# An antibody Fv against an ArnR1-like winged helix-turn-helix protein

The target is an ArnR1-like winged helix-turn-helix domain-containing protein.

Target sequence: MILPDKNISLSHSLLGMGSKVIVELNVPQTVSSLWEKARNYEEIKTFEKFILTLDLLYILGLIEFDEGIIRRRKK

Starting Fv, with VH and VL each numbered sequentially: VH: EVQLVQSGAEVKKPGESLKISCKGSGYSFTSYFIGWVRQMPGKGLEWMGMIYPLDSFTRYSPSFQGQVTISADKSITTAYLQWSSLKASDTAMYYCARLDTGPDEPRVDPWGQGTLVTVSS VL: DIVMTQTPLSSPVTLGQPASISCRSSQSLTFDEDNTQLSWLQQRPGQPPRLLIYKASNRASGVPDRFSGSGAGTDFTLKISRVEAEDVGVYYCMQYWDYPVTFGGGTKVEIK

In silico complex, binder last:
Amino acid sequence: MILPDKNISLSHSLLGMGSKVIVELNVPQTVSSLWEKARNYEEIKTFEKFILTLDLLYILGLIEFDEGIIRRRKK
Amino acid sequence: EVQLVQSGAEVKKPGESLKISCKGSGYSFTSYFIGWVRQMPGKGLEWMGMIYPLDSFTRYSPSFQGQVTISADKSITTAYLQWSSLKASDTAMYYCARLDTGPDEPRVDPWGQGTLVTVSS
Amino acid sequence: DIVMTQTPLSSPVTLGQPASISCRSSQSLTFDEDNTQLSWLQQRPGQPPRLLIYKASNRASGVPDRFSGSGAGTDFTLKISRVEAEDVGVYYCMQYWDYPVTFGGGTKVEIK
């Protein structure tokens, strides 16, 4: 699991990671390109956490996929 | 110094194949997209498509989908633009450019010096 | 595709006088105040394009301060405060908010 410590909720951890990923998406890019940048954040250490973060952002309607490109959703 | 160096000018006949190159140096080649831009004689700039060399992901402009092939060989830090069958209307200057997708300084630089392709019977 | 409309098509200017170039996009290029996906390029005669301005208002390295960019949303402006002989060329706006990347039609700056 992403959260090894009971004192840190999964949703709180993913919100922190989500805010970092959203900033990297100021320019639309591929999953691979985004991961190369996101892996350097202390909040995002593993690919598994990164993917869960993308899933959260997608469910929240904050990002979209367009022919292999991830981008921030307008509005 | 970050550079993109393109292959030399080409003179071709309709129906011939062609592959032109764009060699990157002075940076981590796999960390940036490479885009290709066409400039027809006396005309403006047209985006053809791009490649992410790390995984060879390509995205073409709809106007160029199926008309050209973009590829890369990361072992020699080189991107390619290729036609299987040239037309006279492919006569143009072709540029490669590096696209930095960084959030603080998104940039399209540097640009290659260009490759002039002339297609005439 | 995002359409970029550039005016004027040609801008003849007396040396030392200002030039102003407009670019309008078919949809907003601004996500927030600090994230506007608009660049300006300069193409001198016989040369490849060169980045002048990124994020609407930030000068690229080595670009003189007589060049300035402004605007947000759908309306953008490139200004040259005092045109010099080396500024002759064609200027393009470019958006990279959405793929494919699209360019304005270009503005030719020339000395009259």

All structures and outcomes here are computed predictions, and none is confirmed by experiment.

## The VL loops and the basic C-terminus

The first variant combines VL F31I in CDR-L1 with VL W97D in CDR-L3. VL Phe31 lies along target Arg72, Arg73 and Lys74, and VL Trp97 rests against that same lysine. Against the starting design, the pair likely wins on binding and becomes the working design. VL Ile31 touches only Arg72, while VL Asp97 forms a salt bridge with Lys74. Charge complementarity plausibly helps, though neither replacement is tested alone.

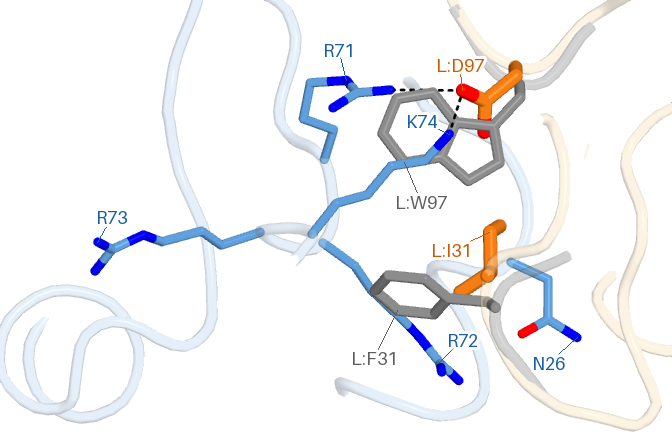
VL F31I and W97D beside target Arg72, Arg73 and Lys74, with old side chains gray, new ones orange and target residues blue. Throughout, dashed lines are the polar contacts of just the one model drawn; some don't hold up in repeat predictions, and the text doesn't count them.

## The VH loops and the surface around Thr30

Next come VH F57L and VL L29R. VH Phe57, in CDR-H2, covers target Thr30, Gly68 and Ile69, while VL Leu29 grazes Lys74. The variant is dropped, as it is predicted to bind far worse. It has no reliable docked structure. The smaller leucine may underfill the patch, or the basic C-terminus may repel the arginine.

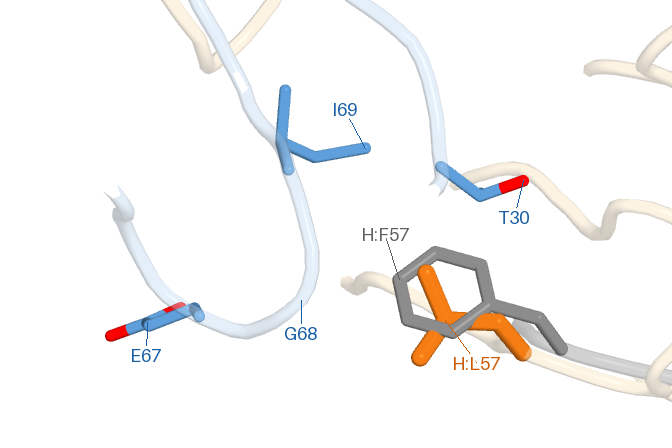
VH F57L with target Thr30, Gly68 and Ile69.

VH T101N alters a CDR-H3 threonine that contacts target Val27 and Gln29 and hydrogen-bonds to Lys37. Predicted binding after this replacement is weaker. Asparagine hydrogen-bonds to Gln29 but leaves Val27 and Lys37, and VL Tyr99 loses its bond to the target's Pro28 backbone. Threonine's compact pairing of methyl and hydroxyl probably suits this mixed surface better.

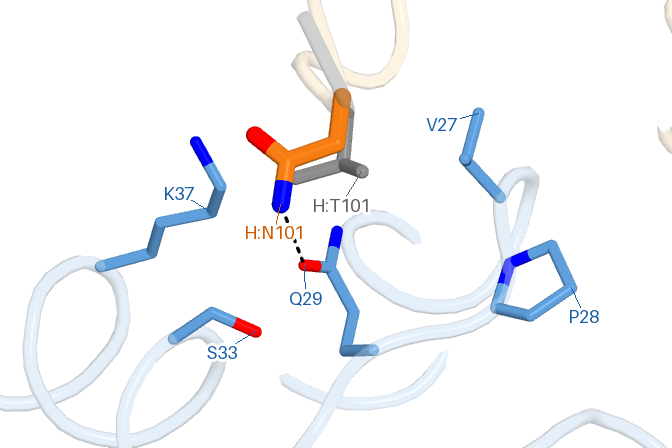
VH T101N among target Val27, Gln29 and Lys37.

VH D55L is paired with VL Y99N. VH Asp55 hydrogen-bonds to target Ser32, while VL Tyr99 lies on Pro28 and Ile69 and bonds to the Pro28 backbone. Following these replacements, the Fv is expected to bind far more weakly. Its placement becomes uncertain, so lost hydrogen bonds and lost ring packing are only possible causes.

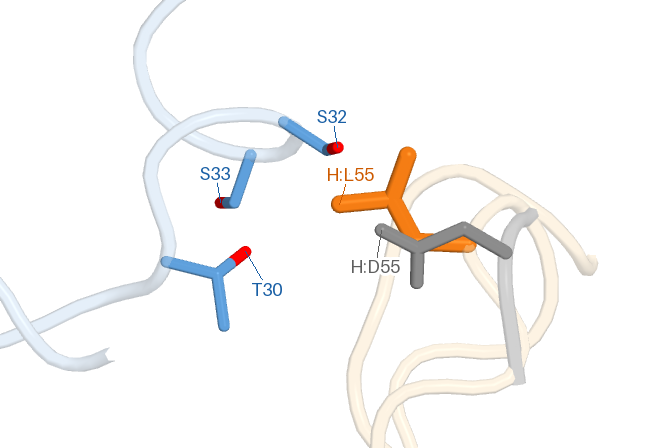
VH D55L, overlaid on the working design's pose, near target Thr30, Ser32 and Ser33.

VH Y52H changes a CDR-H2 tyrosine that sits against Ser32 and Ser33 of a target helix. Modelled binding, given this replacement, drops sharply. Histidine retains only Ser33, VH Phe33 loses contact with that serine, and the VL Tyr99 bond to Pro28 disappears. The larger ring may both cover the helix and help seat its neighbours.

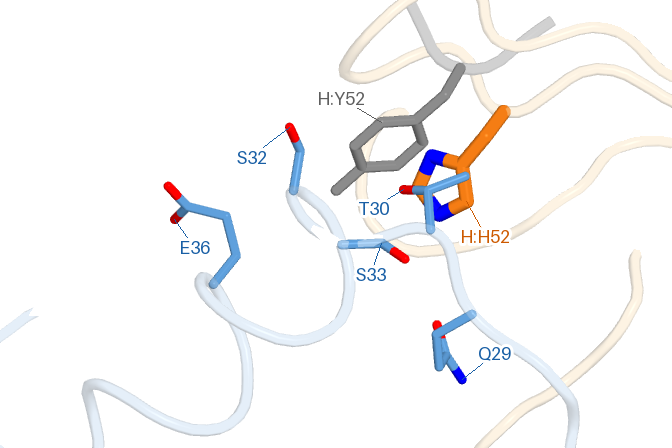
VH Y52H facing target Ser32, Ser33 and Glu36.

## The edges of CDR-H1 and CDR-H2

VH S31G and L54G come together. VH Ser31 has no lasting target contact, whereas VH Leu54 leans on target Glu36. What the pair produces in the prediction is weaker binding. Neither glycine engages the target, and VH Phe33 again loses target Ser33. Lost packing and greater loop flexibility could both contribute.

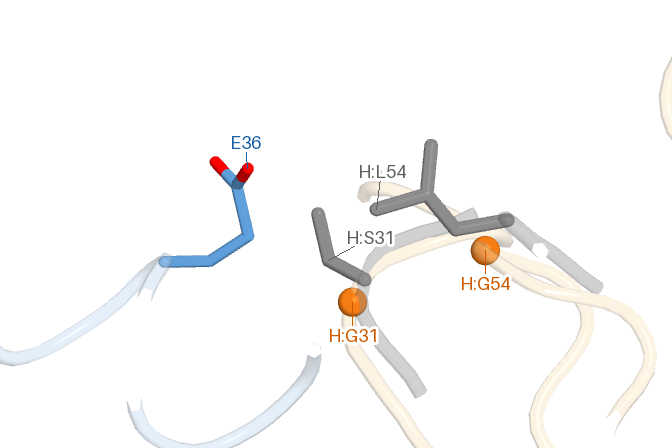
VH S31G and L54G with target Glu36.

VH L54Y exchanges the same leucine, on target Glu36, for an aromatic residue. Against the working design, it likely loses on binding. Tyrosine only brushes Ser32 and Glu36, although VH Tyr52 gains a hydrogen bond to Glu36. A medium aliphatic side chain seems to fit this edge better than a ring.

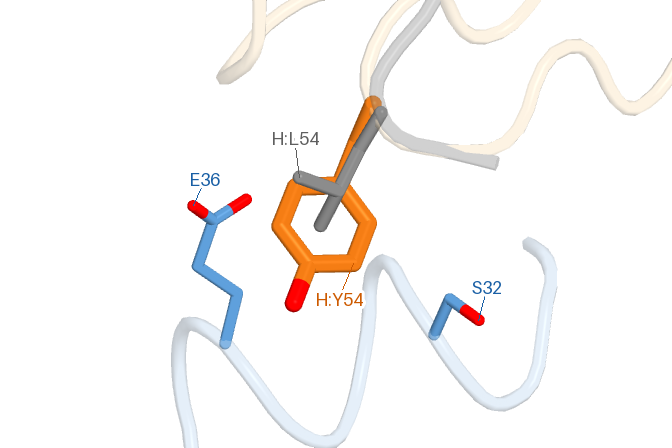
VH L54Y beside target Ser32 and Glu36.

VH M50L replaces a CDR-H2 methionine that just reaches target Ile69. The variant brings no predicted gain and no loss, so methionine stays. Leucine makes no persistent target contact, suggesting that the original touch contributes little.

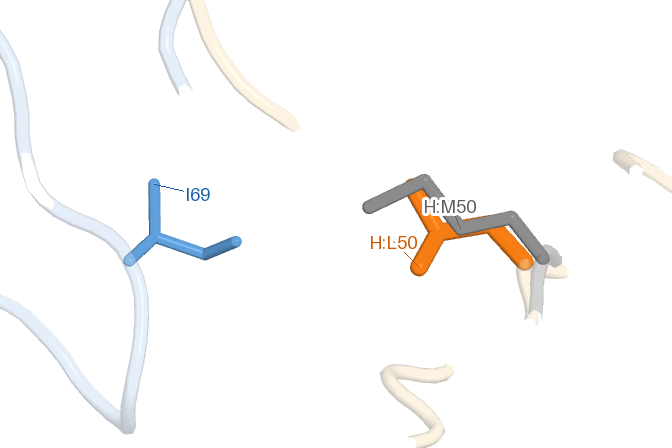
VH M50L near target Ile69.

## Across the VH and VL contact surfaces

VH D55G and VL D97R replace the aspartates that respectively hydrogen-bond to target Ser32 and pair with target Lys74. Computed binding after these replacements is far weaker. No dependable pose emerges. Arginine would bring positive charge to an already basic segment, and glycine cannot make the side-chain bond to Ser32, but their effects cannot be separated.

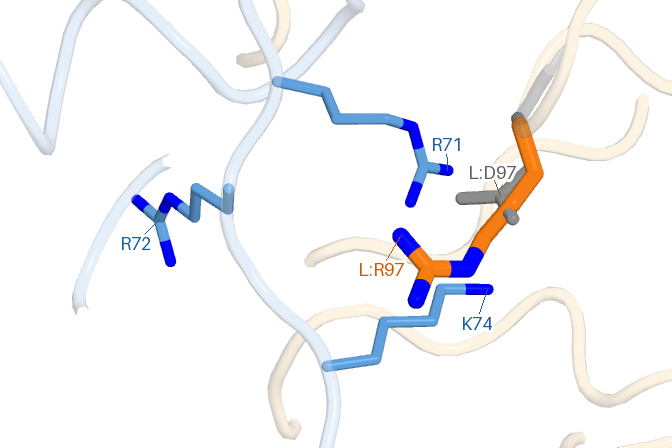
VL D97R, overlaid on the working design's pose, with target Arg71, Arg72 and Lys74.

VH P103D alters a CDR-H3 proline that rests on target Val23 and Glu24 and bonds to Asn26 through its backbone. Following this replacement, the Fv is predicted to bind more weakly. Aspartate keeps Val23 and hydrogen-bonds to Asn26 but leaves Glu24, while VH Arg107 takes over from VH Pro106 on target Val27. Repulsion by Glu24 or a looser loop may be responsible.

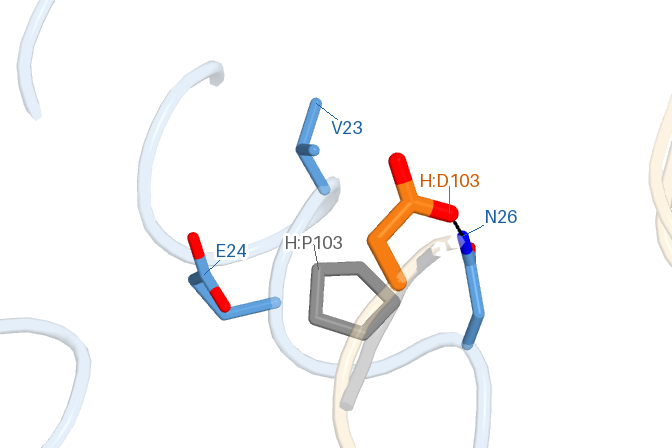
VH P103D with target Val23, Glu24 and Asn26.

VH F33S changes the CDR-H1 phenylalanine that spans target Gln29, Thr30 and Ser33. With serine there, expected binding falls steeply. The Fv cannot be placed with confidence, plausibly because so small a side chain leaves a gap in the middle of the interface.

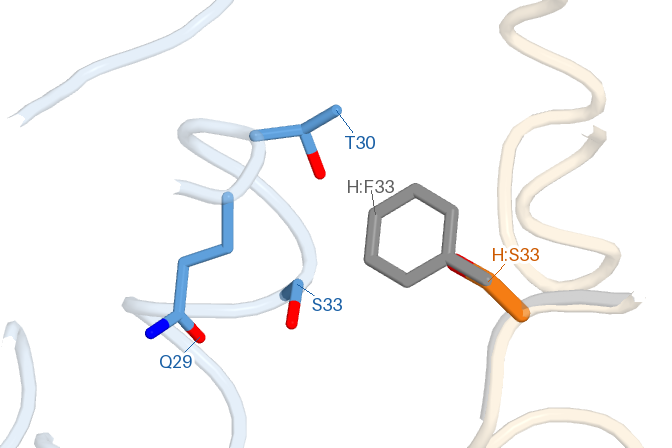
VH F33S, overlaid on the working design's pose, against target Gln29, Thr30 and Ser33.

VL D97Y and Y99V both lie in CDR-L3, where the aspartate pairs with target Lys74 and the tyrosine engages Pro28 and Ile69. What they produce is weaker predicted binding. VL Tyr97 touches Lys74 without a salt bridge, and VL Ser28 loses its backbone bond to that lysine. VL Val99 still meets Pro28 but gives up Ile69 and the hydrogen bond. Packing alone apparently fails to replace these interactions.

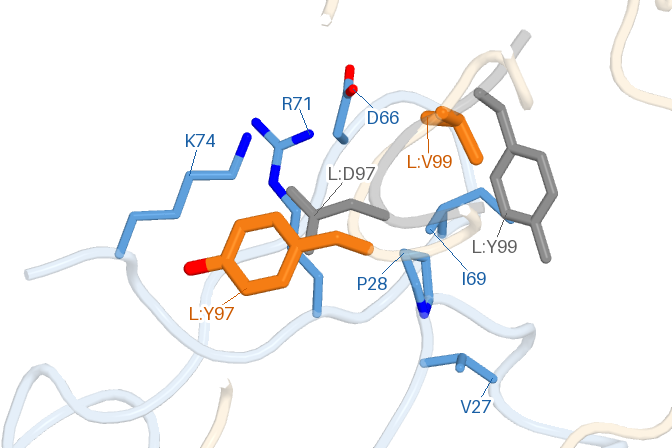
VL D97Y and Y99V with target Pro28, Ile69 and Lys74.

VH Y52L returns to the tyrosine on target Ser32 and Ser33. Against the working design, it likely loses on binding by a wide margin. Leucine contacts Thr30 and Ser33 instead, and VH Phe33 loses target Ser33. Since histidine also gives up Ser32 and disturbs VH Phe33, the position appears to need tyrosine's size and shape.

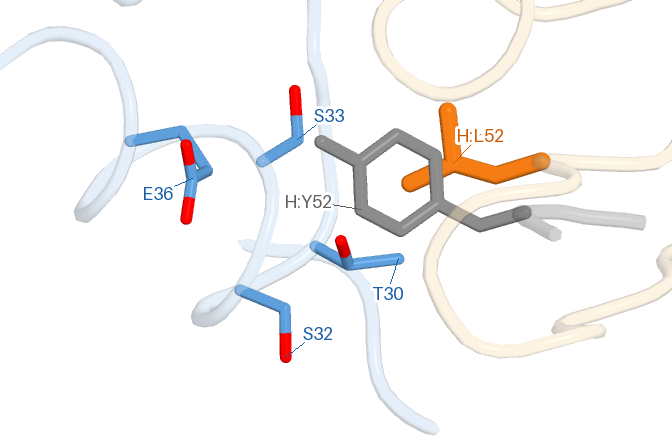
VH Y52L near target Thr30, Ser32 and Ser33.

## The loops around target Val27

VH T101Y revisits the threonine set among target Val27, Gln29 and Lys37. This variant is set aside, with far worse modelled binding. Its contacts cannot be read reliably, but the ring is probably too bulky for a site where even asparagine fits less well than threonine.

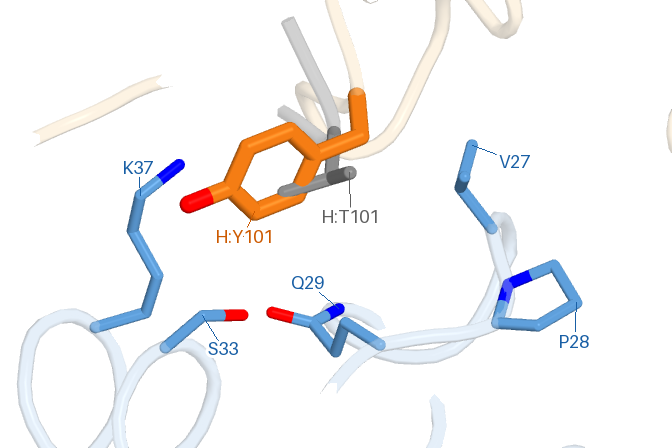
VH T101Y among target Val27, Gln29 and Lys37.

VL Y96I replaces a CDR-L3 tyrosine lying against target Val27. Predicted binding after this replacement is stronger, and it joins the working design. Isoleucine keeps the Val27 contact, VL Asn35 gains packing against target Asn26, and VL Asp98 no longer sits close to the like-charged target Asp66. A smaller hydrophobic side chain may match the valine while letting nearby residues settle.

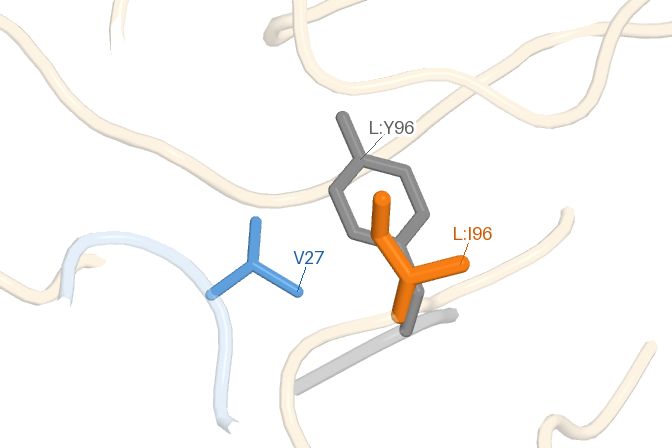
VL Y96I against target Val27.

VL Q37I accompanies VL Y99F. VL Gln37, in CDR-L1, hydrogen-bonds to the target backbone at Asn26, as VL Tyr99 does at Pro28. Following both replacements, the Fv is expected to bind more weakly. VL Ile37 meets Val27 and VL Phe99 still covers Pro28 and Ile69, but neither bonds to the backbone, and VL Asn35 loses its packing on Asn26. The missing polar groups are a likely cause.

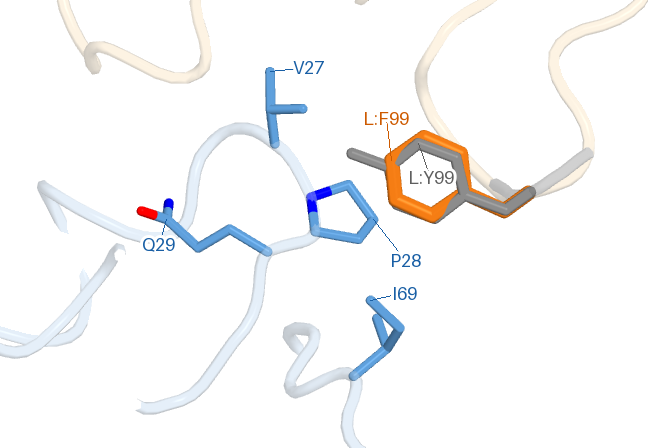
VL Y99F with target Pro28 and Ile69.

VH P103N and VL Q37L change the proline on target Val23 and Glu24 and the glutamine bonded to Asn26. Computed binding, given this pair, stays about level, and the working design is unchanged. VH Asn103 touches Val23 and hydrogen-bonds to its backbone and to Asn26, while VL Leu37 rests on Val27. Each replacement may be neutral, or one may offset the other.

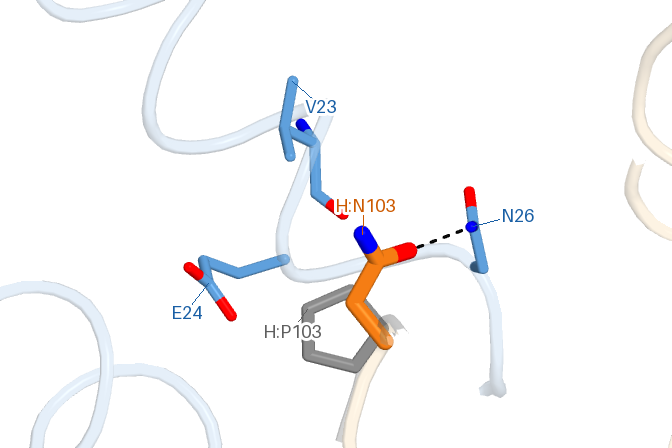
VH P103N with target Val23, Glu24 and Asn26.

## The whole interface

The best design carries VL F31I, W97D and Y96I, and is predicted to bind far better than the start, with a confidently modelled interface.

Final sequence: VH: EVQLVQSGAEVKKPGESLKISCKGSGYSFTSYFIGWVRQMPGKGLEWMGMIYPLDSFTRYSPSFQGQVTISADKSITTAYLQWSSLKASDTAMYYCARLDTGPDEPRVDPWGQGTLVTVSS VL: DIVMTQTPLSSPVTLGQPASISCRSSQSLTIDEDNTQLSWLQQRPGQPPRLLIYKASNRASGVPDRFSGSGAGTDFTLKISRVEAEDVGVYYCMQIDDYPVTFGGGTKVEIK

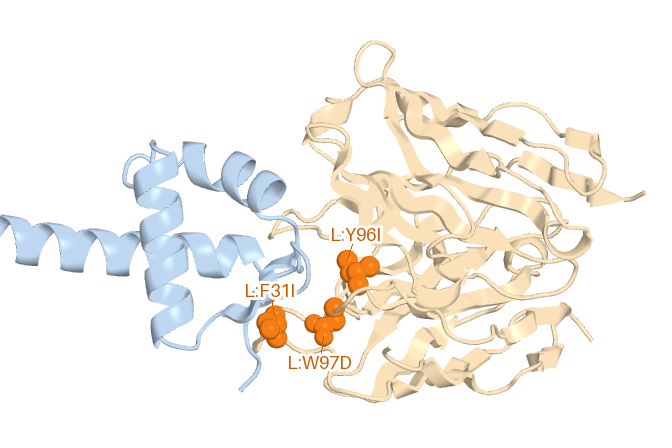
The final complex, with the target pale blue, the Fv pale orange and side chains that differ from the start as orange spheres.

The predictions favor an aromatic centre, with VH Phe33 and Tyr52 covering the target from Gln29 to Ser33. VH Phe57, VH Asp55 and VL Tyr99 also appear worth keeping, although they are changed only in pairs. Around target Val27, compact side chains fare best: threonine at VH 101 and isoleucine at VL 96. Leucine suits VH 54, beside target Glu36. At the basic C-terminus, the favored design sets VL Asp98, Asp32 and Asp97 against target Arg71, Arg72 and Lys74 respectively, with VL Ile31 also on Arg72.

The predictions argue against shrinking the central rings, adding bulk at VH 101 or placing an acid at VH 103 near target Glu24. Less certainly, they disfavor positive charge facing Lys74 and loss of the VL Tyr99 hydroxyl. Leucine at VH 50 is tolerated, as is VH Asn103 together with VL Leu37, but neither change improves predicted binding.